# Designing a minibinder against the Lon proteolytic domain

How does a small helical protein grip a surface where exposed loop backbone, charged side chains and small hydrophobic patches lie side by side? Each polar group it buries loses water and needs a new partner, while each nonpolar patch calls for a close fit. This is the problem posed by the proteolytic domain of the mitochondrial Lon protease homolog from Debaryomyces hansenii.

Nothing here is measured in a lab: structures and outcomes alike are computed predictions.

Target sequence: FPPPGVATGLSYSTSGNGDALYIESILTHSIGSGSGVPGMHVTGSLKDVMKESASIAYSFTKSFMAKNYPDNRFFEAADIHVHCPDGAIPKDGPSAGISFTSSLVSLAINESLPPTVAMTGEITVTGRVLPVGGLREKILGAKRYGCDTIIFPKDIENELEEIPDEVKDGVTFIPVEWYQEVFDKIFPN

Starting binder, 63 residues: SDFEEMPDEQLRFQLAHYQLALRITREEAGDDPVGQVAMRIYRAYIAAIRRVLRENRRREAQQ

The predicted pose of the binder on its target:
């Protein structure tokens, strides 16, 4: 298993290829009394759209943790670095919101994500998973990187029906509407 | 901006994405300060995409 804080996202670039997009969050240090402000710094050759997506995911993650882990105070003191590898400009808009969220949750609870589970989907500040594009290319990318499970937005489930069976072969597809459903799948305990 | 580098097809897809995000956020968190920040971001992106689409229309009309 990868260390906590590593999520397998899926990208679809202007080149038309699907790829795994490994989002990595680390704790750089815990803020001591009276110095600094806890927060998140994002690196990678990210465009503004992706940086805003990461900020929305961070805001949702804090509320999610307050609700589901009320005694976990990780985000009150954590100085976090998030690295998202360079991708081309997203062809269909931001699609890594649930990947950013899962990376941050994994770090905060100190639990690794399953290494063969890939995900794609954008997230709202309330945890709604929004539709994304490039599903066919993302399936091929996930298979090329050894993933056998894809978590994806329920709103595009009908697109899956139009994709040939040979593209989908060997992959378990998990449609989701809310981030809680993502969490329950990747952290079943 | 990110949008000036995109073909019109991508711009229309992203416009629909931000319009959906705005509608959902308004319905579910419209009174929440964090929701209001997100809505301002979505409205700004919607306006930016519309400006680029208008500029592209003008360039096409000159060709």
């Amino acid at each position: 298993f990868p260390p906590p804080g590593v999520a397998t996202g899926l990208s679809y670039s202007t080149s038309g290829n699907g790829d795994a997009l490994y989002i990595e969050s680390i704790l750089t240090h815990s803020i001591g009394s009276g110095s600094g402000v806890p927060g998140m710094h994002v690196t990678g050759s990210l465009k503004d759209v992706m940086k805003e997506s990461a900020s929305i995911a961070y805001s949702f993650t804090k509320s999610f943790m307050a609700k589901n882990y009320p005694d976990n105070r990780f985000f009150e003191a954590a100085d976090i670095h998030v690295h998202c590898p360079d991708g081309a400009i997203p062809k269909d808009g931001p699609s890594a919101g649930i990947s950013f969220t899962s990376s941050l949750v994994s770090l905060a609870i100190n639990e690794s994500l399953p290494p063969t589970v890939a995900m794609t989907g954008e997230i709202t500040v309330t945890g709604r998973v929004l539709p994304v594009g490039g599903l066919r290319e993302k399936i091929l990318g996930a298979k090329r990187y050894g993933c056998d499970t894809i978590i994806f937005p329920k709103d595009i489930e009908n697109e899956l029906e139009e994709i040939p069976d040979e593209v989908k072969d060997g992959v378990t597809f998990i449609p989701v509407e809310w981030y809680q459903e993502v969490f329950d799948k990747i952290f079943p305990n | 901006s990110d949008f000036e580098e995109m073909p019109d097809e991508q711009l229309r897809f992203q416009l629909a994405h931000y319009q959906l995000a705005l509608r959902i956020t308004r319905e579910e968190a419209g009174d929440d300060p964090v929701g209001q920040v997100a809505m301002r971001i979505y409205r700004a992106y919607i306006a930016a995409i519309r400006r680029v689409l208008r500029e592209n229309r003008r360039r096409e009309a000159q060709q």

The binder meets the target with an N-terminal loop and two helices. Each round makes one or more substitutions in the parent, the best design so far.

## 1. V34->A

Binder V34, in helix 2, rests against V125 in a target loop. Scored against the target, the V34->A variant shows a predicted gain in affinity.

Alanine only grazes V125, so added contact does not explain the gain. Perhaps the smaller side chain lets the helix settle more comfortably. A34 is carried forward.

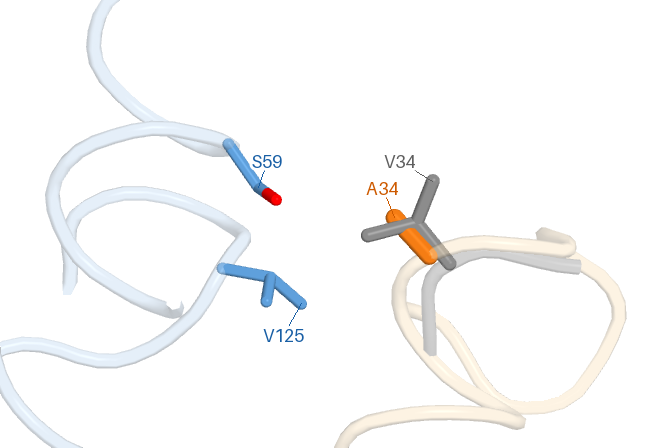
V34->A near target S59 and V125, with the old side chain gray, the new one orange and target residues blue. The close-ups each come from a single predicted structure, whose polar contacts are dashed; the discussion ignores those that don't recur across predictions.

## 2. Q14->L

Binder Q14, in helix 1, lightly brushes the target loop from K91 to P94. With Q14->L, the binder is predicted to bind more tightly.

Leucine lies against target G93, although binder Q10 loses its hydrogen bond to the target K91 backbone. Glycine leaves its main chain accessible, and a nonpolar side chain probably covers it at a lower desolvation cost than an amide does. L14 is kept.

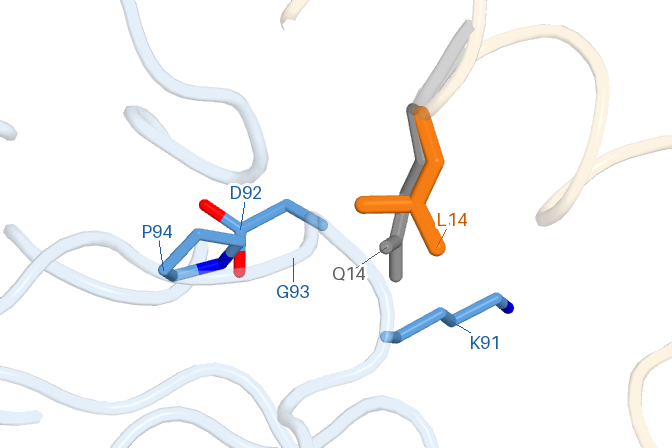
Q14->L beside target K91, D92, G93 and P94.

## 3. F13->W/Y45->N

Binder F13, in helix 1, touches target D92, while Y45, in helix 2, touches target V49 and E52. Consider F13->W/Y45->N: relative to the parent, computed affinity is raised.

Tryptophan hydrogen-bonds to the D92 backbone and reaches target V132 and G133. Asparagine hydrogen-bonds to E52, and binder A38 now meets target I56. The larger ring and the compact polar partner for glutamate may both help, but their effects cannot be separated. Both enter the parent.

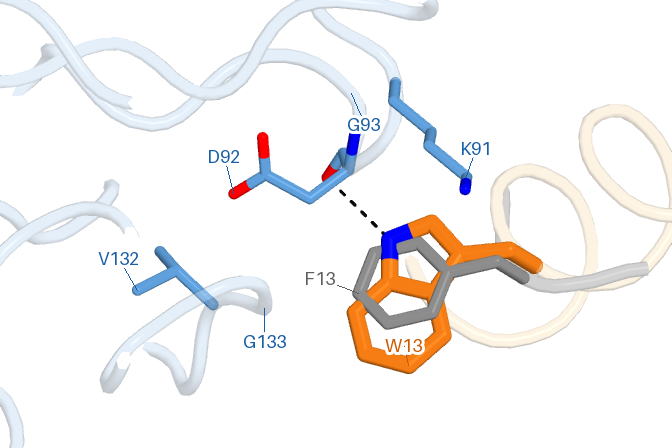
F13->W among target K91, D92, G93, V132 and G133.

## 4. D2->E/E60->R/A61->G

In the binder's loop, D2 touches target K47, V49 and I89 and hydrogen-bonds to the backbone of D48 and V49, despite the like charge of D48. Binder E60 and A61, in helix 2, make no lasting contact. The D2->E/E60->R/A61->G variant is predicted to perform slightly better than the parent.

Glutamate keeps the same partners, and R60 and G61 stay out of the interface, so the contacts leave this small gain unexplained. All three are kept.

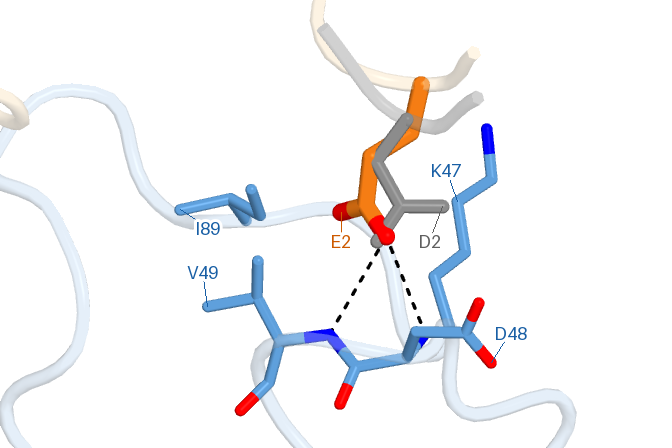
D2->E beside target K47, D48, V49 and I89.

## 5. E2->N/H17->M

Binder E2 bonds to the backbone of target D48 and V49, and H17, in helix 1, sits against target P94 and E122. If the binder takes on E2->N/H17->M, its engagement is expected to be severely impaired.

Methionine retains the histidine's partners, but asparagine loses the backbone hydrogen bonds and the V49 contact. The salt bridge from binder E28 to target R128 also disappears. Position 2 is a plausible cause, though this pair does not isolate it. The parent stands.

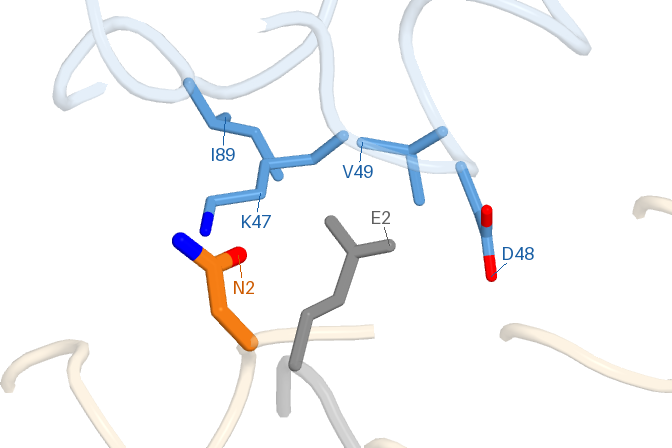
E2->N beside target K47, D48, V49 and I89.

## 6. E2->F

Binder E2, with its hydrogen bonds to target D48 and V49, now changes alone. Scored against the target, E2->F gives a large loss in predicted affinity.

Phenylalanine touches target K47, V49 and G93 without those bonds, and binder M6 and Q10 lose their hold on target I89 to K91. D48 and V49 begin a helix, where free backbone NH groups welcome a carboxylate. Such capping would explain why aspartate and glutamate both serve here. E2 stays.

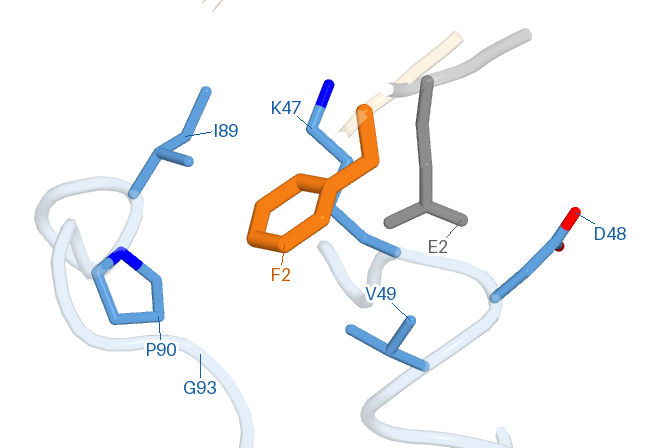
E2->F with target K47, D48, V49, I89, P90 and G93.

## 7. Q10->E/W13->H

In helix 1, binder Q10 bonds to the target P90 backbone and touches K91. Binder W13 touches only target V132 in this parent's model. With Q10->E/W13->H, modelled affinity is neither clearly raised nor lowered.

E10 keeps the K91 contact but loses the hydrogen bond, while H13 trades V132 for contact and a hydrogen bond with target D92. These changes may offset each other. Neither is adopted.

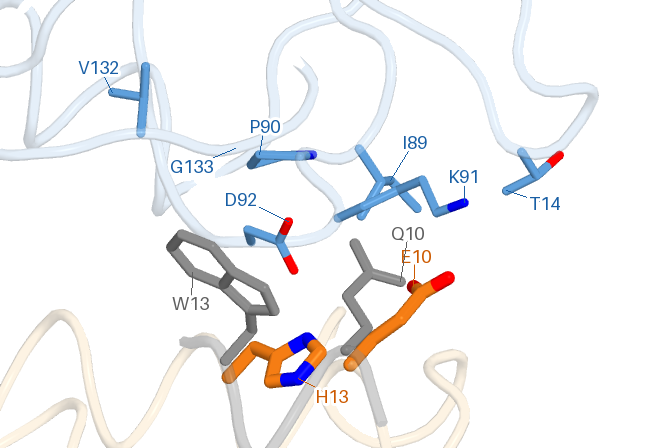
W13->H and Q10->E with target T14, I89, P90, K91, D92, V132 and G133.

## 8. F3->V

Binder F3, in the N-terminal loop, leans on target V49. The F3->V variant is predicted to bind about as tightly as the parent.

Valine has no consistent target partner, while binder W13 regains its bond to the target D92 backbone. The F3 contact seems to contribute little, or to be easily compensated. The parent keeps F3.

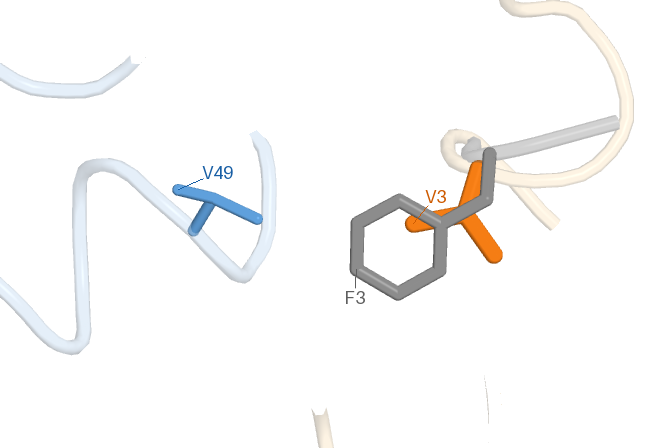
F3->V near target V49.

## 9. I41->L

Binder I41, in helix 2, lies against E52 on a target helix. Against the target, I41->L is computed to perform slightly worse than the parent.

Leucine still meets E52, but binder A38 loses target I56, even as binder W13 and E28 gain contacts. Moving the side chain's branch point may nudge helix 2, though so small an effect supports little interpretation. I41 stays.

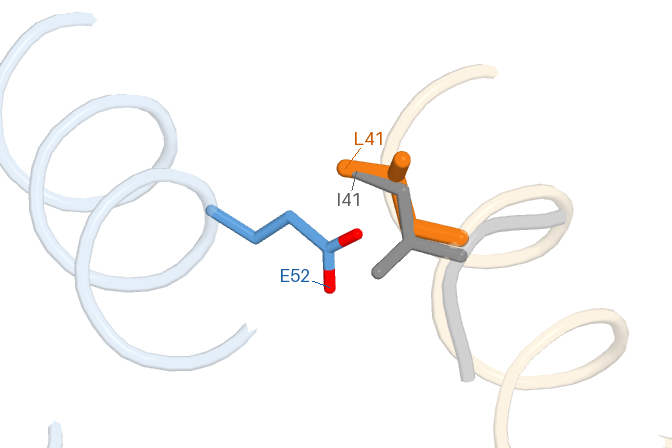
I41->L beside target E52.

## 10. W13->F/N45->Y

Binder W13 touches target V132, and binder N45 hydrogen-bonds to target E52. If the binder takes on W13->F/N45->Y, restoring both starting residues, its predicted engagement is greatly impaired.

The binder can no longer be placed reliably, so new contacts cannot be read. The result agrees with round 3, again without showing which position matters more. The parent is unchanged.

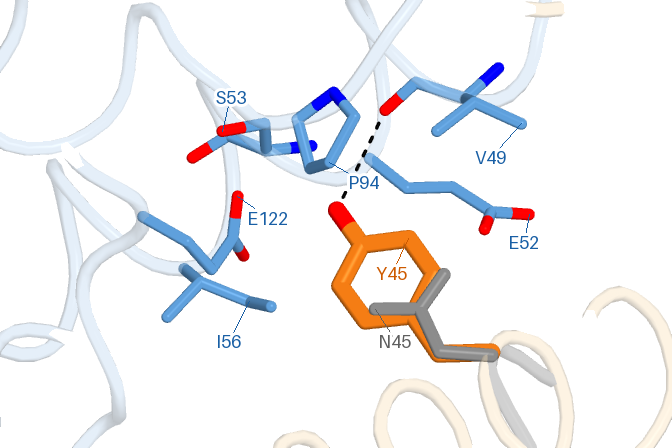
N45->Y, with the old binder overlaid on the new pose, near target V49, E52, S53, I56, P94 and E122.

## 11. M6->Y/L14->W/H17->Y

Binder M6, in the loop, touches target I89. Binder L14 covers target G93, and binder H17 meets target P94 and E122. Scored against the target, M6->Y/L14->W/H17->Y shows a steep loss in computed affinity.

Yet contacts grow. Y6 bonds to the target P90 backbone as binder Q10 lets go of it, W14 spreads over target V49 and the loop around G93, and Y17 adds target L130. The contacts do not explain the loss, although three larger rings might strain the fit. None is kept.

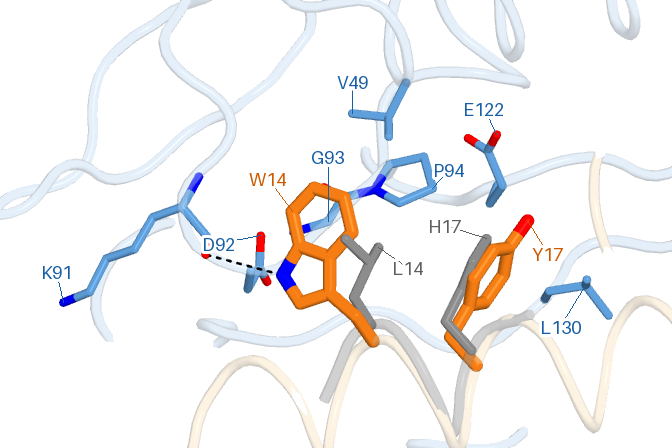
L14->W and H17->Y with target V49, K91, D92, G93, P94, E122 and L130.

## 12. Y42->M

Binder Y42, in helix 2, presses against I56 on a target helix. With Y42->M, the binder is predicted to bind far more loosely.

No trustworthy arrangement of the complex emerges. Because the substitution comes alone, the effect belongs to position 42. A broad, rigid ring probably supports the interface in a way that flexible methionine cannot. Y42 stays.

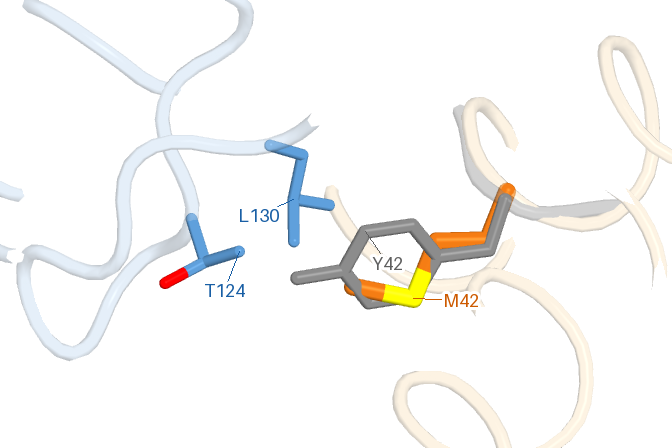
Y42->M, with the old binder overlaid on the new pose, near target T124 and L130.

## 13. E2->A/I24->N/E28->D

Binder E2 bonds to the backbone of target D48 and V49. In helix 1, I24 lies against target R128, while E28 forms a salt bridge with that arginine and a hydrogen bond with target T126. Consider E2->A/I24->N/E28->D: relative to the parent, expected affinity is sharply lowered.

The binder's position becomes uncertain. Removing a carboxylate, making a nonpolar contact polar and shortening a salt-bridge partner could each contribute. All three are discarded.

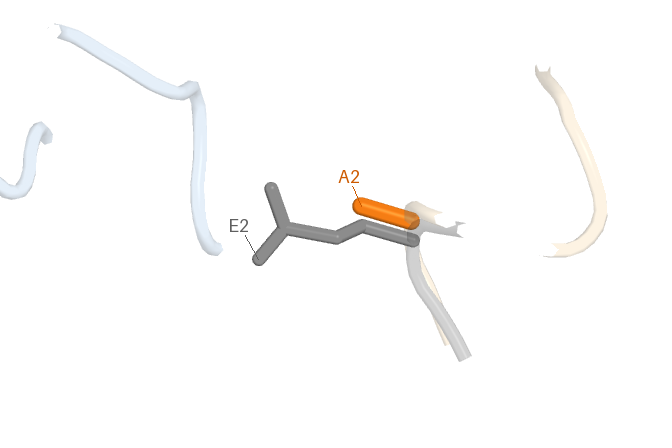
E2->A, with the old binder overlaid on the new pose and no target residue near enough to draw.

## 14. W13->E

Binder W13, which rests on V132 in a target loop, now changes alone. The W13->E variant is predicted to perform worse than the parent.

Glutamate finds no stable partner, and binder A38 loses target I56. The likely costs are the missing ring surface and a negative charge near target D92. The histidine of round 7 would be less exposed to either. W13 stays.

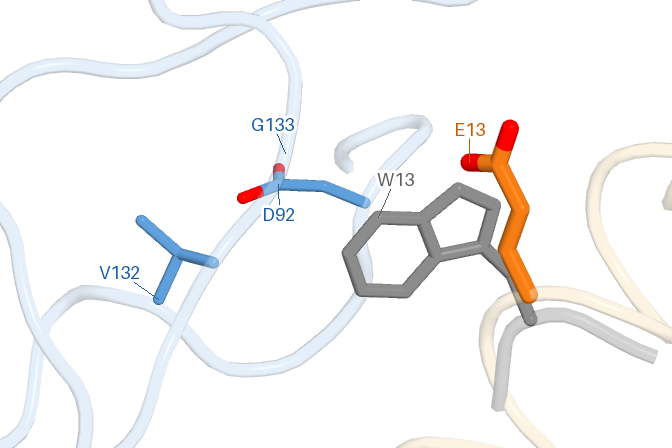
W13->E near target D92, V132 and G133.

## 15. W13->T/I41->H

Binder W13 meets target V132, and binder I41 meets target E52. If the binder takes on W13->T/I41->H, its engagement is expected to be heavily impaired.

The modelled complex is too uncertain to supply contacts. Threonine may be too short for position 13, and histidine may fit poorly at 41, but neither can be singled out. The parent stands.

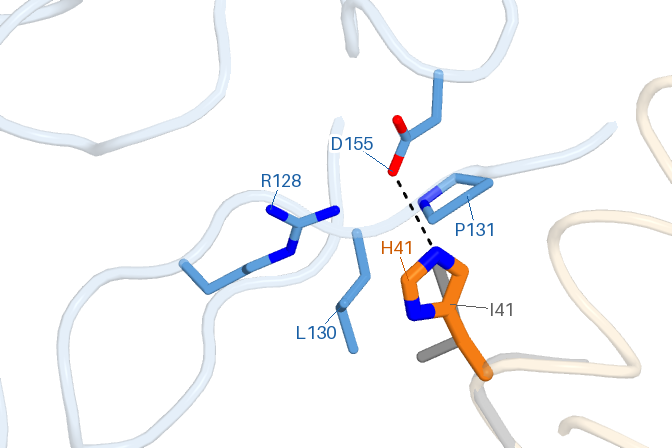
I41->H, with the old binder overlaid on the new pose, near target R128, L130, P131 and D155.

## What this target wants from a binder

The best design is the parent from round 4, carrying D2->E/F13->W/Q14->L/V34->A/Y45->N/E60->R/A61->G. It is predicted to bind far better than the starting design, with a confidently modelled interface.

Final sequence: SEFEEMPDEQLRWLLAHYQLALRITREEAGDDPAGQVAMRIYRANIAAIRRVLRENRRRRGQQ

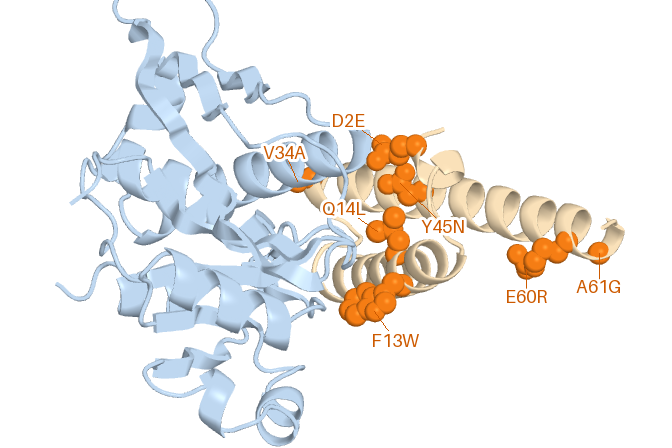
The whole final complex, with the target pale blue, the binder pale orange and side chains that differ from the start as orange spheres.

In the binder's loop, the predictions favor an acidic residue at position 2, facing the backbone of target D48 and V49. The neighboring binder F3 appears less important.

In helix 1, they favor leucine at 14 over target G93 and, at 13, a ring that can donate a hydrogen bond near target D92 and V132. Tryptophan serves, and histidine is tolerated alongside E10. Binder H17 against target P94 and E122, and binder I24 and E28 against target R128, remain in the best design, although none is tested alone.

In helix 2, they favor a small residue at 34, tyrosine at 42 against target I56 and, narrowly, isoleucine over leucine at 41. Asparagine at 45, bonded to target E52, is favored in combination with binder W13.

The predictions disfavor a nonpolar ring at binder position 2, an acid at 13, methionine at 42 and the simultaneous enlargement of 6, 14 and 17. This site appears to reward well-placed hydrogen bonds and fitted side chains more than sheer contact area.